Swapping side chains on a minibinder for a Geobacter cytochrome c

Target, a cytochrome c from Geobacter with one heme-binding site: MRRMLATCLFATLFGTLPAFGAEGDAVPRARMAADRLSATLRERVMIVMKEKGPAEAVKVCFAEAQKLTAELARTEHLSIRRTSLKIRNPANSPDPFERSALERLAAMKEQGSLPGEMIVPARVGGKQVLRYVKPILVQPGCLVCHGAEDSIPPEVKTHLQACYPGDRATGFAAGDLRGIVSVVVEE
Starting binder, a 65-residue minibinder: MYEYIFIYRVGNKYGLQLARPGEPFAPAIEVDDLDDLRAAVESALKDFPSFDFTKEEILALFKEV

Structure prediction before any mutation:
């Protein structure tokens, strides 16, 4: 009686992963980077707000937001930042494209039809790039720092004035357009 | 002329709008799927031949998302 030797062929096919070039994946990369930036900054601020309160969260944002943004940009090999028409940090002032995108998004919001993202082919210095824009809306929990001037706690105002002397990012209501995440992917 | 083509999503629709900073935007075109969006891009470029991108360059941005 023949016993068949079951030879387990462990043929792990070493398939080469498809080479996804930056050009072929620019939109998914930009979207993922925008979502990761927002999640990273929100999580950091929320942890500090829970543990130490909103005044300390202002100091953490002042010390860390630009660095965390730059680290993500470096890791993902793209340009990324937050910007607004009502800026808190003057380093986040919009360029002409970002201003046009912000103004368009504000108009679309007033018409009741705010898009979740905008995808814009562009040229920068003669290179074709993808510009990606994601709106940032004010959440209720953001109002402690971004709400009406008279509703912001005095200790929070003190830190805002010390960290951001030219701050214009107050007077928001929940659901307002705070700004955008602006991503540039070179192709 | 126009400098940007804005492509966006609202719910399950795609939209397209040509723009130049500081000027009124062209009328928006909204469509239901990527094939219609590609056709809308192709049609928009025919109306604005001075746009700084070729049809092939714009369409290459639209892979399955």
């Amino acid at each position: 009686m023949r016993r068949m030797l079951a030879t387990c062929l462990f043929a792990t096919l070493f398939g080469t992963l498809p080479a996804f070039g930056a050009e072929g994946d620019a939109v998914p990369r930009a979207r993922m980077a925008a979502d990761r930036l927002s999640a990273t900054l929100r999580e950091r601020v929320m942890i500090v707000m829970k543990e130490k309160g909103p005044a300390e969260a202002v100091k953490v944002c002042f010390a860390e937001a630009q660095k965390l943004t730059a680290e993500l940009a470096r890791t993902e090999h793209l340009s990324i930042r937050r910007t607004s028409l009502k800026i808190r940090n003057p380093a986040n002032s919009p360029d002409p494209f970002e201003r046009s995108a912000l103004e368009r998004l504000a108009a679309m919001k007033e018409q009741g039809s705010l898009p979740g993202e905008m995808i814009v082919p562009a040229r920068v210095g003669g290179k074709q790039v993808l510009r990606y824009v994601k709106p940032i809306l004010v959440q209720p929990g953001c109002l402690v720092c971004h709400g009406a001037e008279d509703s912001i706690p005095p200790e929070v105002k003190t830190h805002l004035q010390a960290c951001y002397p030219g701050d214009r990012a107050t007077g928001f209501a929940a659901g307002d357009l705070r700004g955008i995440v602006s991503v540039v992917v070179e192709e | 002329m126009y400098e940007y083509i804005f492509i966006y999503r609202v719910g399950n629709k795609y939209g397209l709008q040509l723009a130049r900073p500081g000027e009124p935007f062209a009328p928006a075109i909204e469509v239901d799927d990527l094939d219609d969006l590609r056709a809308a891009v192709e049609s928009a470029l025919k109306d604005f031949p001075s746009f700084d991108f070729t049809k092939e360059e714009i369409l290459a941005l639209f892979k399955e998302v």

The structures and the verdicts on binding below all come from computer prediction; nothing here was measured.

The site on the target brings together two helical stretches (D25 to R31 and F97 to M108), a loop (S113 to E117) and a strand (M118 to R123), with L130 close by. Much of it is oily, with F97, M118, I119, V120 and P121 at its middle, but three arginines, R31, R104 and R123, add positive charge. In the starting model, the binder's first strand, residues 4 to 10, lies along this surface, and its backbone hydrogen-bonds with the backbone of G116 and I119. The binder's second strand and the loop around F25 sit near R104. A later loop and the second helix cover P121 and R123.

Each step tries one swap on the current lead, which at first is the starting design. Try to guess each answer before reading on.

1. Does R9K reduce binding to the target? R9, on the binder's first strand, shares a backbone-to-backbone hydrogen bond with the target's G116, and its positive charge lies close to another, R31. No, binding is predicted to hold, and the current lead stays as it is. K9 makes only light contact with P115, G116 and E117, and the bond to G116 no longer appears, while the binder's V10 now also touches S113. Lysine keeps the positive charge, which may be why so little changes.

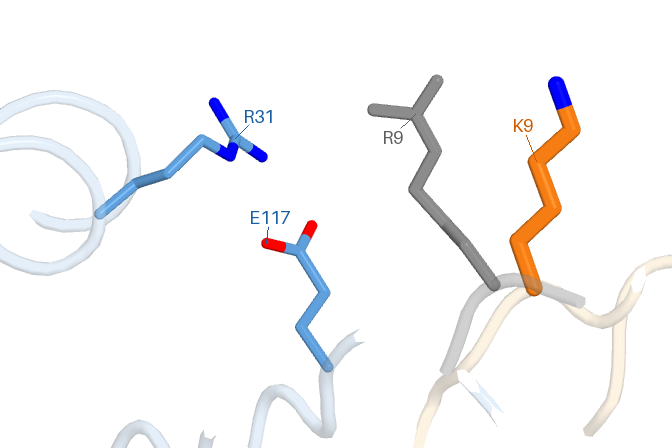
Close-up of R9K, with the old side chain in gray, the new one in orange and the target's R31 and E117 in blue. Throughout, dashed lines are the polar contacts of just the one model drawn; the text goes by what most predictions agree on, which may be fewer bonds.

2. Is F6Y expected to be affinity-enhancing or affinity-reducing? F6, also on the first strand, presses its ring against the target's F97, A101, M118 and V120. Expected to be neither, so F6 stays in the current lead. Y6 still covers F97, M118 and V120 but no longer touches A101. Tyrosine is phenylalanine with a hydroxyl added, so the aromatic packing probably survives largely intact.

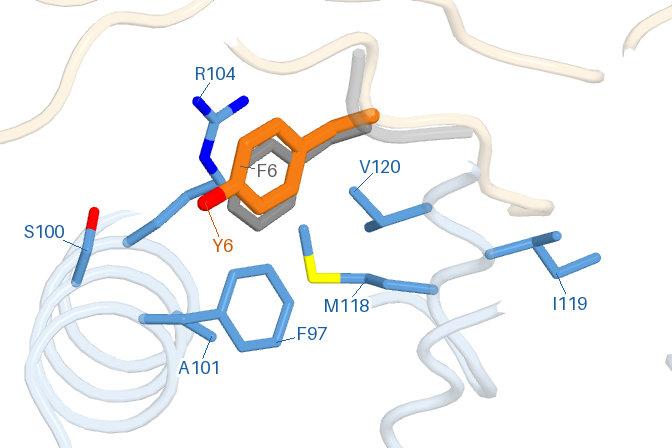
Close-up of F6Y, with the target's F97, S100, A101, R104, M118, I119 and V120.

3. How does Q17Y look for binding? Q17, on the second strand, hydrogen-bonds to the target's R104 and lies against it. Unremarkable, with predicted binding unchanged; the current lead keeps Q17. Y17 loses the hydrogen bond but packs on both R104 and M118. The whole binder also shifts in the model, and its P21 now meets P96. The larger tyrosine may make up in packing what it loses in hydrogen bonding, though the shift makes that hard to judge.

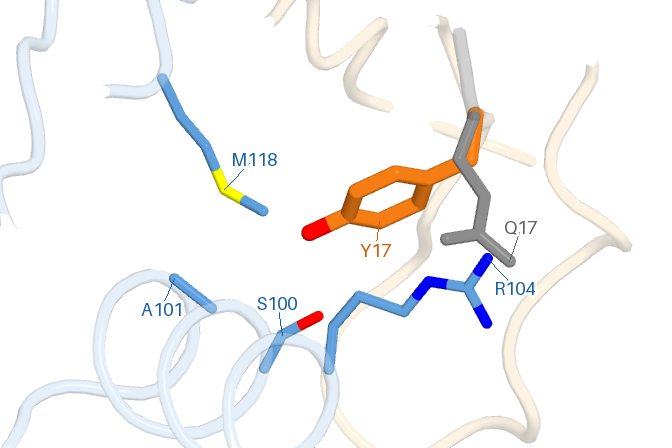
Close-up of Q17Y, with the old binder laid onto the new pose and the target's S100, A101, R104 and M118 shown.

4. Does I7L reduce binding to the target? I7, in the middle of the first strand, packs on the target's I119 and shares a backbone-to-backbone hydrogen bond with it. No, it is predicted to increase binding, by a plain margin, and L7 joins the current lead. L7 keeps both contacts with I119 and adds packing on P121. Elsewhere V10 gains S113, and K63 lets go of G24. Leucine and isoleucine are equally oily and differ only in where they branch, so the gain may come from a shape that also covers P121.

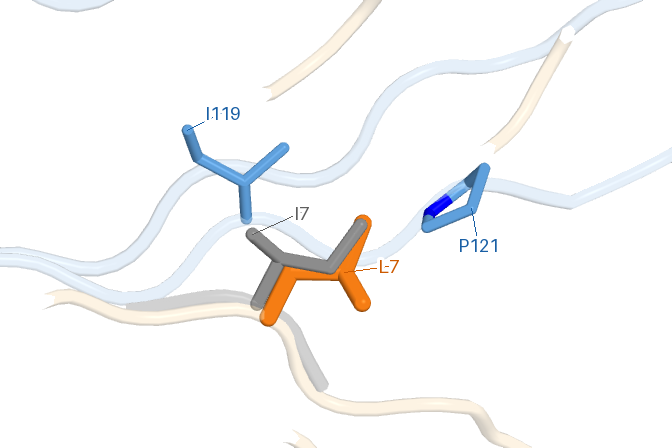
Close-up of I7L, with the target's I119 and P121.

5. Is Y8L expected to be affinity-enhancing or affinity-reducing? Y8, next along the first strand, packs on the target's M108, P115 and M118. Expected to be reducing, and by a large margin, so Y8 stays. The model no longer settles on a reliable placement for the binder, which leaves no new contacts to read. Leucine is oily too, but it lacks tyrosine's ring and hydroxyl, and the site probably depends on one or both.

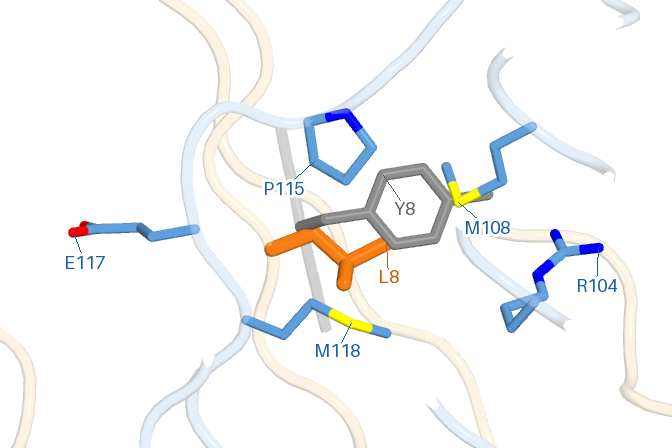
Close-up of Y8L, with the target's R104, M108, P115, E117 and M118.

6. How does L7D look for binding? In the current lead, L7 packs on the target's I119 and P121 and keeps the backbone hydrogen bond with I119. Poor; predicted binding deteriorates badly, and L7 stays. Here too the binder has no dependable placement in the model. Aspartate puts a negative charge where an oily side chain had been resting on oily neighbors, which is the likely cost.

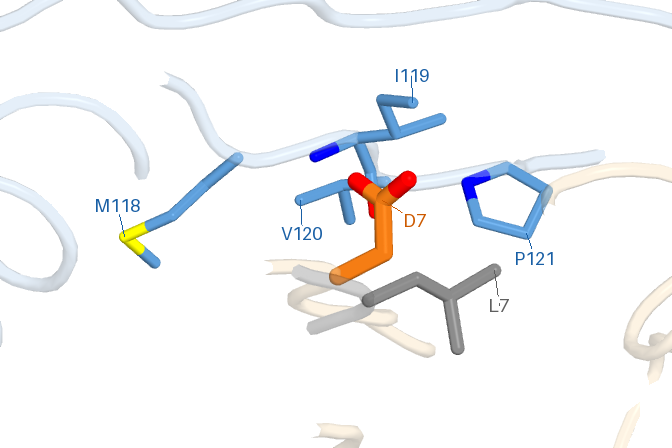
Close-up of L7D, with the variant laid onto the earlier design's pose and the target's M118, I119, V120 and P121 shown.

7. Does L7P reduce binding to the target? The same leucine, with the same contacts to I119 and P121, is now exchanged for proline. Yes, it is predicted to reduce binding, again by a large margin, and the current lead is unchanged. Once more the model gives no trustworthy placement. Proline is not charged, so the likely trouble is its ring, which restricts the backbone and fits poorly in a strand that pairs with the target.

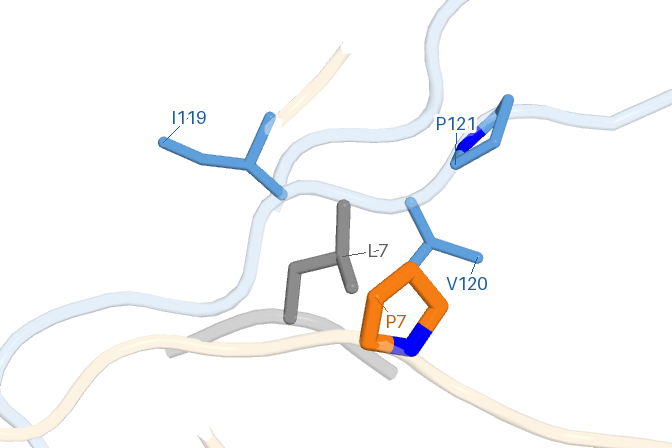
Close-up of L7P, with the target's I119, V120 and P121.

8. Is A19E expected to be affinity-enhancing or affinity-reducing? A19, on the second strand, has no lasting contact with the target. Expected to be enhancing, by a plain margin, so E19 is carried forward. E19 makes only light contact with S100 and R104. Nearby, F6 now packs on S100, while F25 gives up S100 for E103. A negative charge close to the positive R104 could help, but the contact is slight and the neighbors move too, so this reading is tentative.

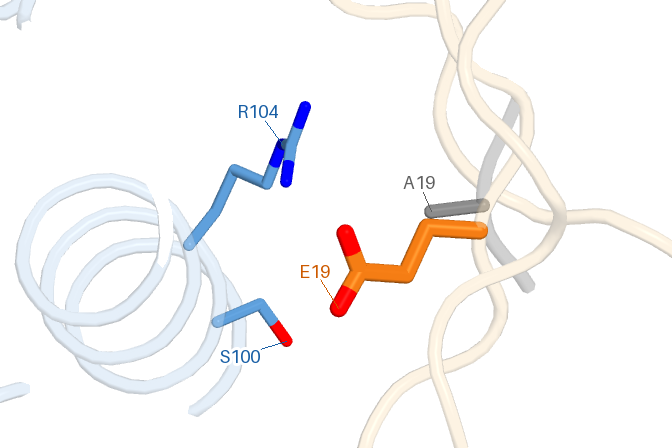
Close-up of A19E, with the target's S100 and R104.

9. How does Y4L look for binding? Y4, near the start of the first strand, packs on the target's F97 and V120, and its side chain hydrogen-bonds to the backbone of F97. Poor; predicted binding deteriorates by a large margin, and Y4 stays. L4 still touches F97 but loses V120 and the hydrogen bond. F6 trades S100 for R104, F25 loses E103, and E19 gains a hydrogen bond to S100 and a salt bridge with R104. Those polar gains evidently don't compensate in the prediction. Leucine has neither the ring nor the hydroxyl of tyrosine, which probably explains the loss.

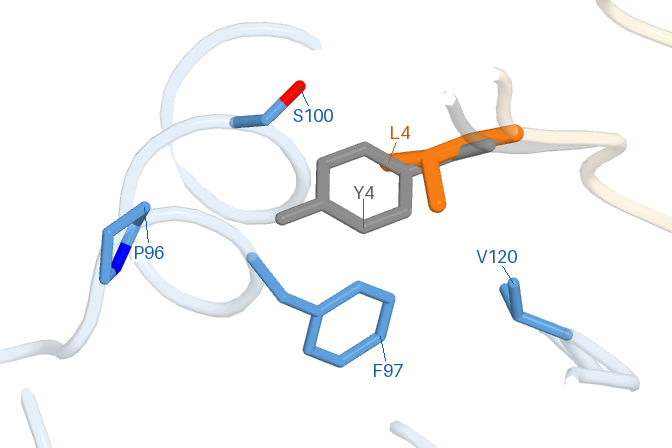
Close-up of Y4L, with the target's P96, F97, S100 and V120.

10. Does F51T reduce binding to the target? F51, in the loop before the second helix, packs on the target's P121. Yes, it is predicted to reduce binding by a large margin, so F51 stays. T51 has no lasting contact. The effects spread: D52 loses its backbone hydrogen bond to R123, F53 comes off R123, and F6 comes off S100, although E19 gains a hydrogen bond to S100 and L61 gains L130. Threonine is small and partly polar, probably too little to replace a large aromatic ring over P121.

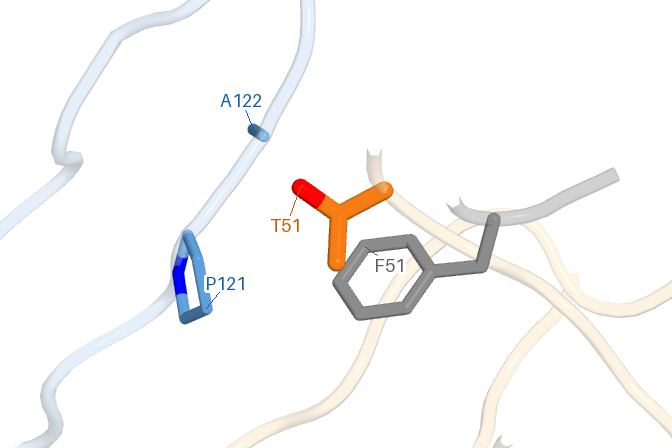
Close-up of F51T, with the target's P121 and A122.

11. Is V65L expected to be affinity-enhancing or affinity-reducing? V65, the binder's last residue, packs on the target's E117 and I119. Expected to be enhancing, by a plain margin, and L65 joins the current lead. It touches the same two residues, and E19 now hydrogen-bonds to S100. Leucine is slightly larger and may cover them better, but the contacts don't settle the matter. The E19 bond is weak evidence, since it also appeared in steps 9 and 10, where binding was predicted to suffer.

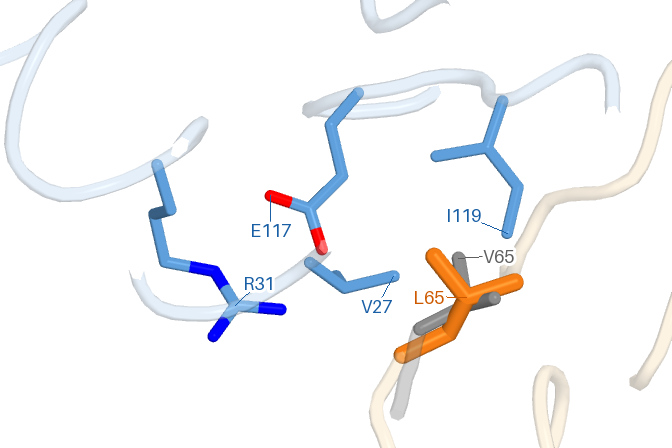
Close-up of V65L, with the target's V27, R31, E117 and I119.

12. How does F25M look for binding? F25, in a loop, packs on the target's R104. Unremarkable, with predicted binding unchanged, so F25 stays. M25 reaches E103, R104 and A107, F6 adds R104, and E19 forms a salt bridge with R104. Methionine is also long and oily, which may be all this position needs. The extra contacts bring no predicted gain.

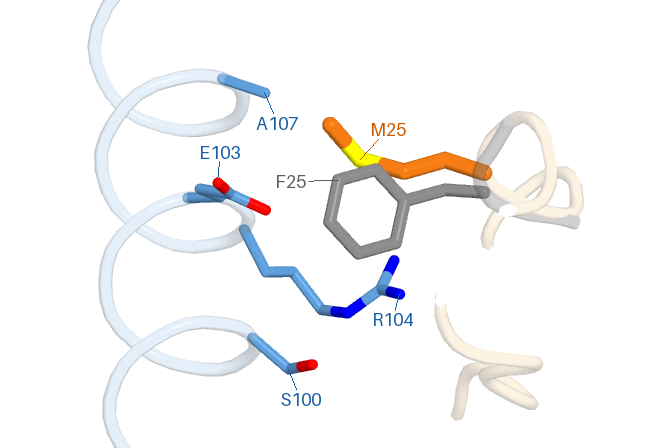
Close-up of F25M, with the target's S100, E103, R104 and A107.

13. Does E64K reduce binding to the target? E64, at the end of the second helix, packs on the target's V27 and P28, and its backbone hydrogen-bonds to R31. No, binding is predicted to hold, and the current lead keeps E64. K64 stays on V27, loses P28 and keeps the backbone bond to R31. That bond doesn't involve the side chain, which may be why reversing the charge matters so little.

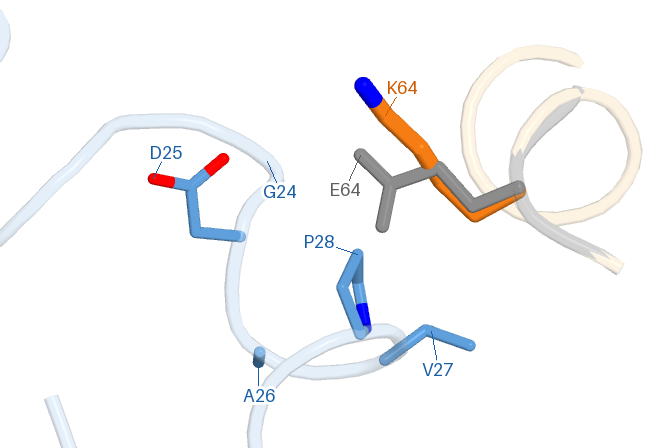
Close-up of E64K, with the target's G24, D25, A26, V27 and P28.

14. Is F53L expected to be affinity-enhancing or affinity-reducing? F53, two places after F51, packs on the target's P121, A122 and R123. Expected to be neither, so F53 stays. L53 touches the same three residues, while I5 gains P121 and E57 gains a hydrogen bond to Q128. Leucine is still bulky and oily, and here that seems to be enough without a ring.

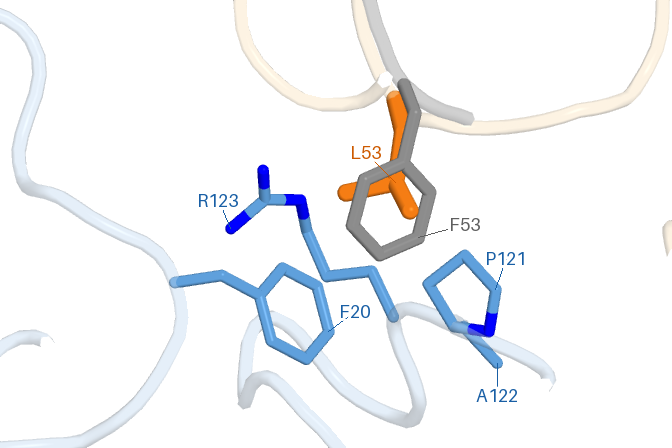
Close-up of F53L, with the target's F20, P121, A122 and R123.

15. How does Q17V look for binding? Q17 still hydrogen-bonds to the target's R104 and packs on it. Unremarkable, with predicted binding unchanged, so Q17 stays. V17 keeps the packing but not the hydrogen bond. F6 adds R104, F25 adds A107, and E19 exchanges its bond to S100 for a salt bridge with R104. As with tyrosine in step 3, packing on R104 seems to suffice at this position.

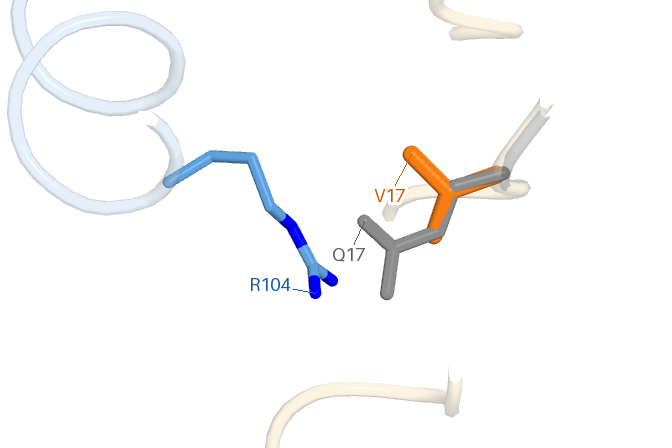
Close-up of Q17V, with the target's R104.

The overall best is therefore the lead from step 11, which carries I7L/A19E/V65L and is predicted to bind far better than the starting design.

Final design: MYEYIFLYRVGNKYGLQLERPGEPFAPAIEVDDLDDLRAAVESALKDFPSFDFTKEEILALFKEL

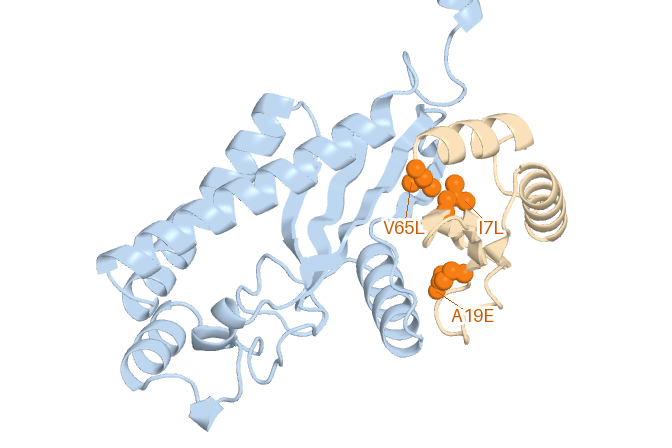
The whole final complex, with the target in pale blue, the binder in pale orange, and the side chains that differ from the start as orange spheres.

What does this target want from a binder? The predictions favor a first strand that lies along M118 to P121 with its oily and aromatic side chains in place. Position 7 asks for an uncharged, oily residue that suits a strand: leucine does better than isoleucine, while aspartate and proline both fail. Positions 4 and 8 favor tyrosine, and leucine is a poor stand-in at either. Position 51 needs bulk over P121; phenylalanine serves, and threonine does not.

Other positions are more forgiving. Position 6 accepts phenylalanine or tyrosine, 25 phenylalanine or methionine, and 53 phenylalanine or leucine, so large and oily is the common thread. Position 17 tolerates glutamine, tyrosine or valine, all of which pack on R104. Positions 9 and 64 tolerate the swaps tried, arginine to lysine and glutamate to lysine.

Glutamate at 19, near S100 and R104, and leucine at 65, against E117 and I119, are both favored, though the contacts only partly explain why. D52 and E57 meet R123 in the final model, but neither was varied, so their importance is open.

The predictions advise against putting a charge or a proline in the middle of the pairing strand, trimming the aromatic residues at 4, 8 and 51, and counting contacts as if each were a gain. Several swaps here added contacts with no predicted benefit, and two added them while binding was predicted to collapse.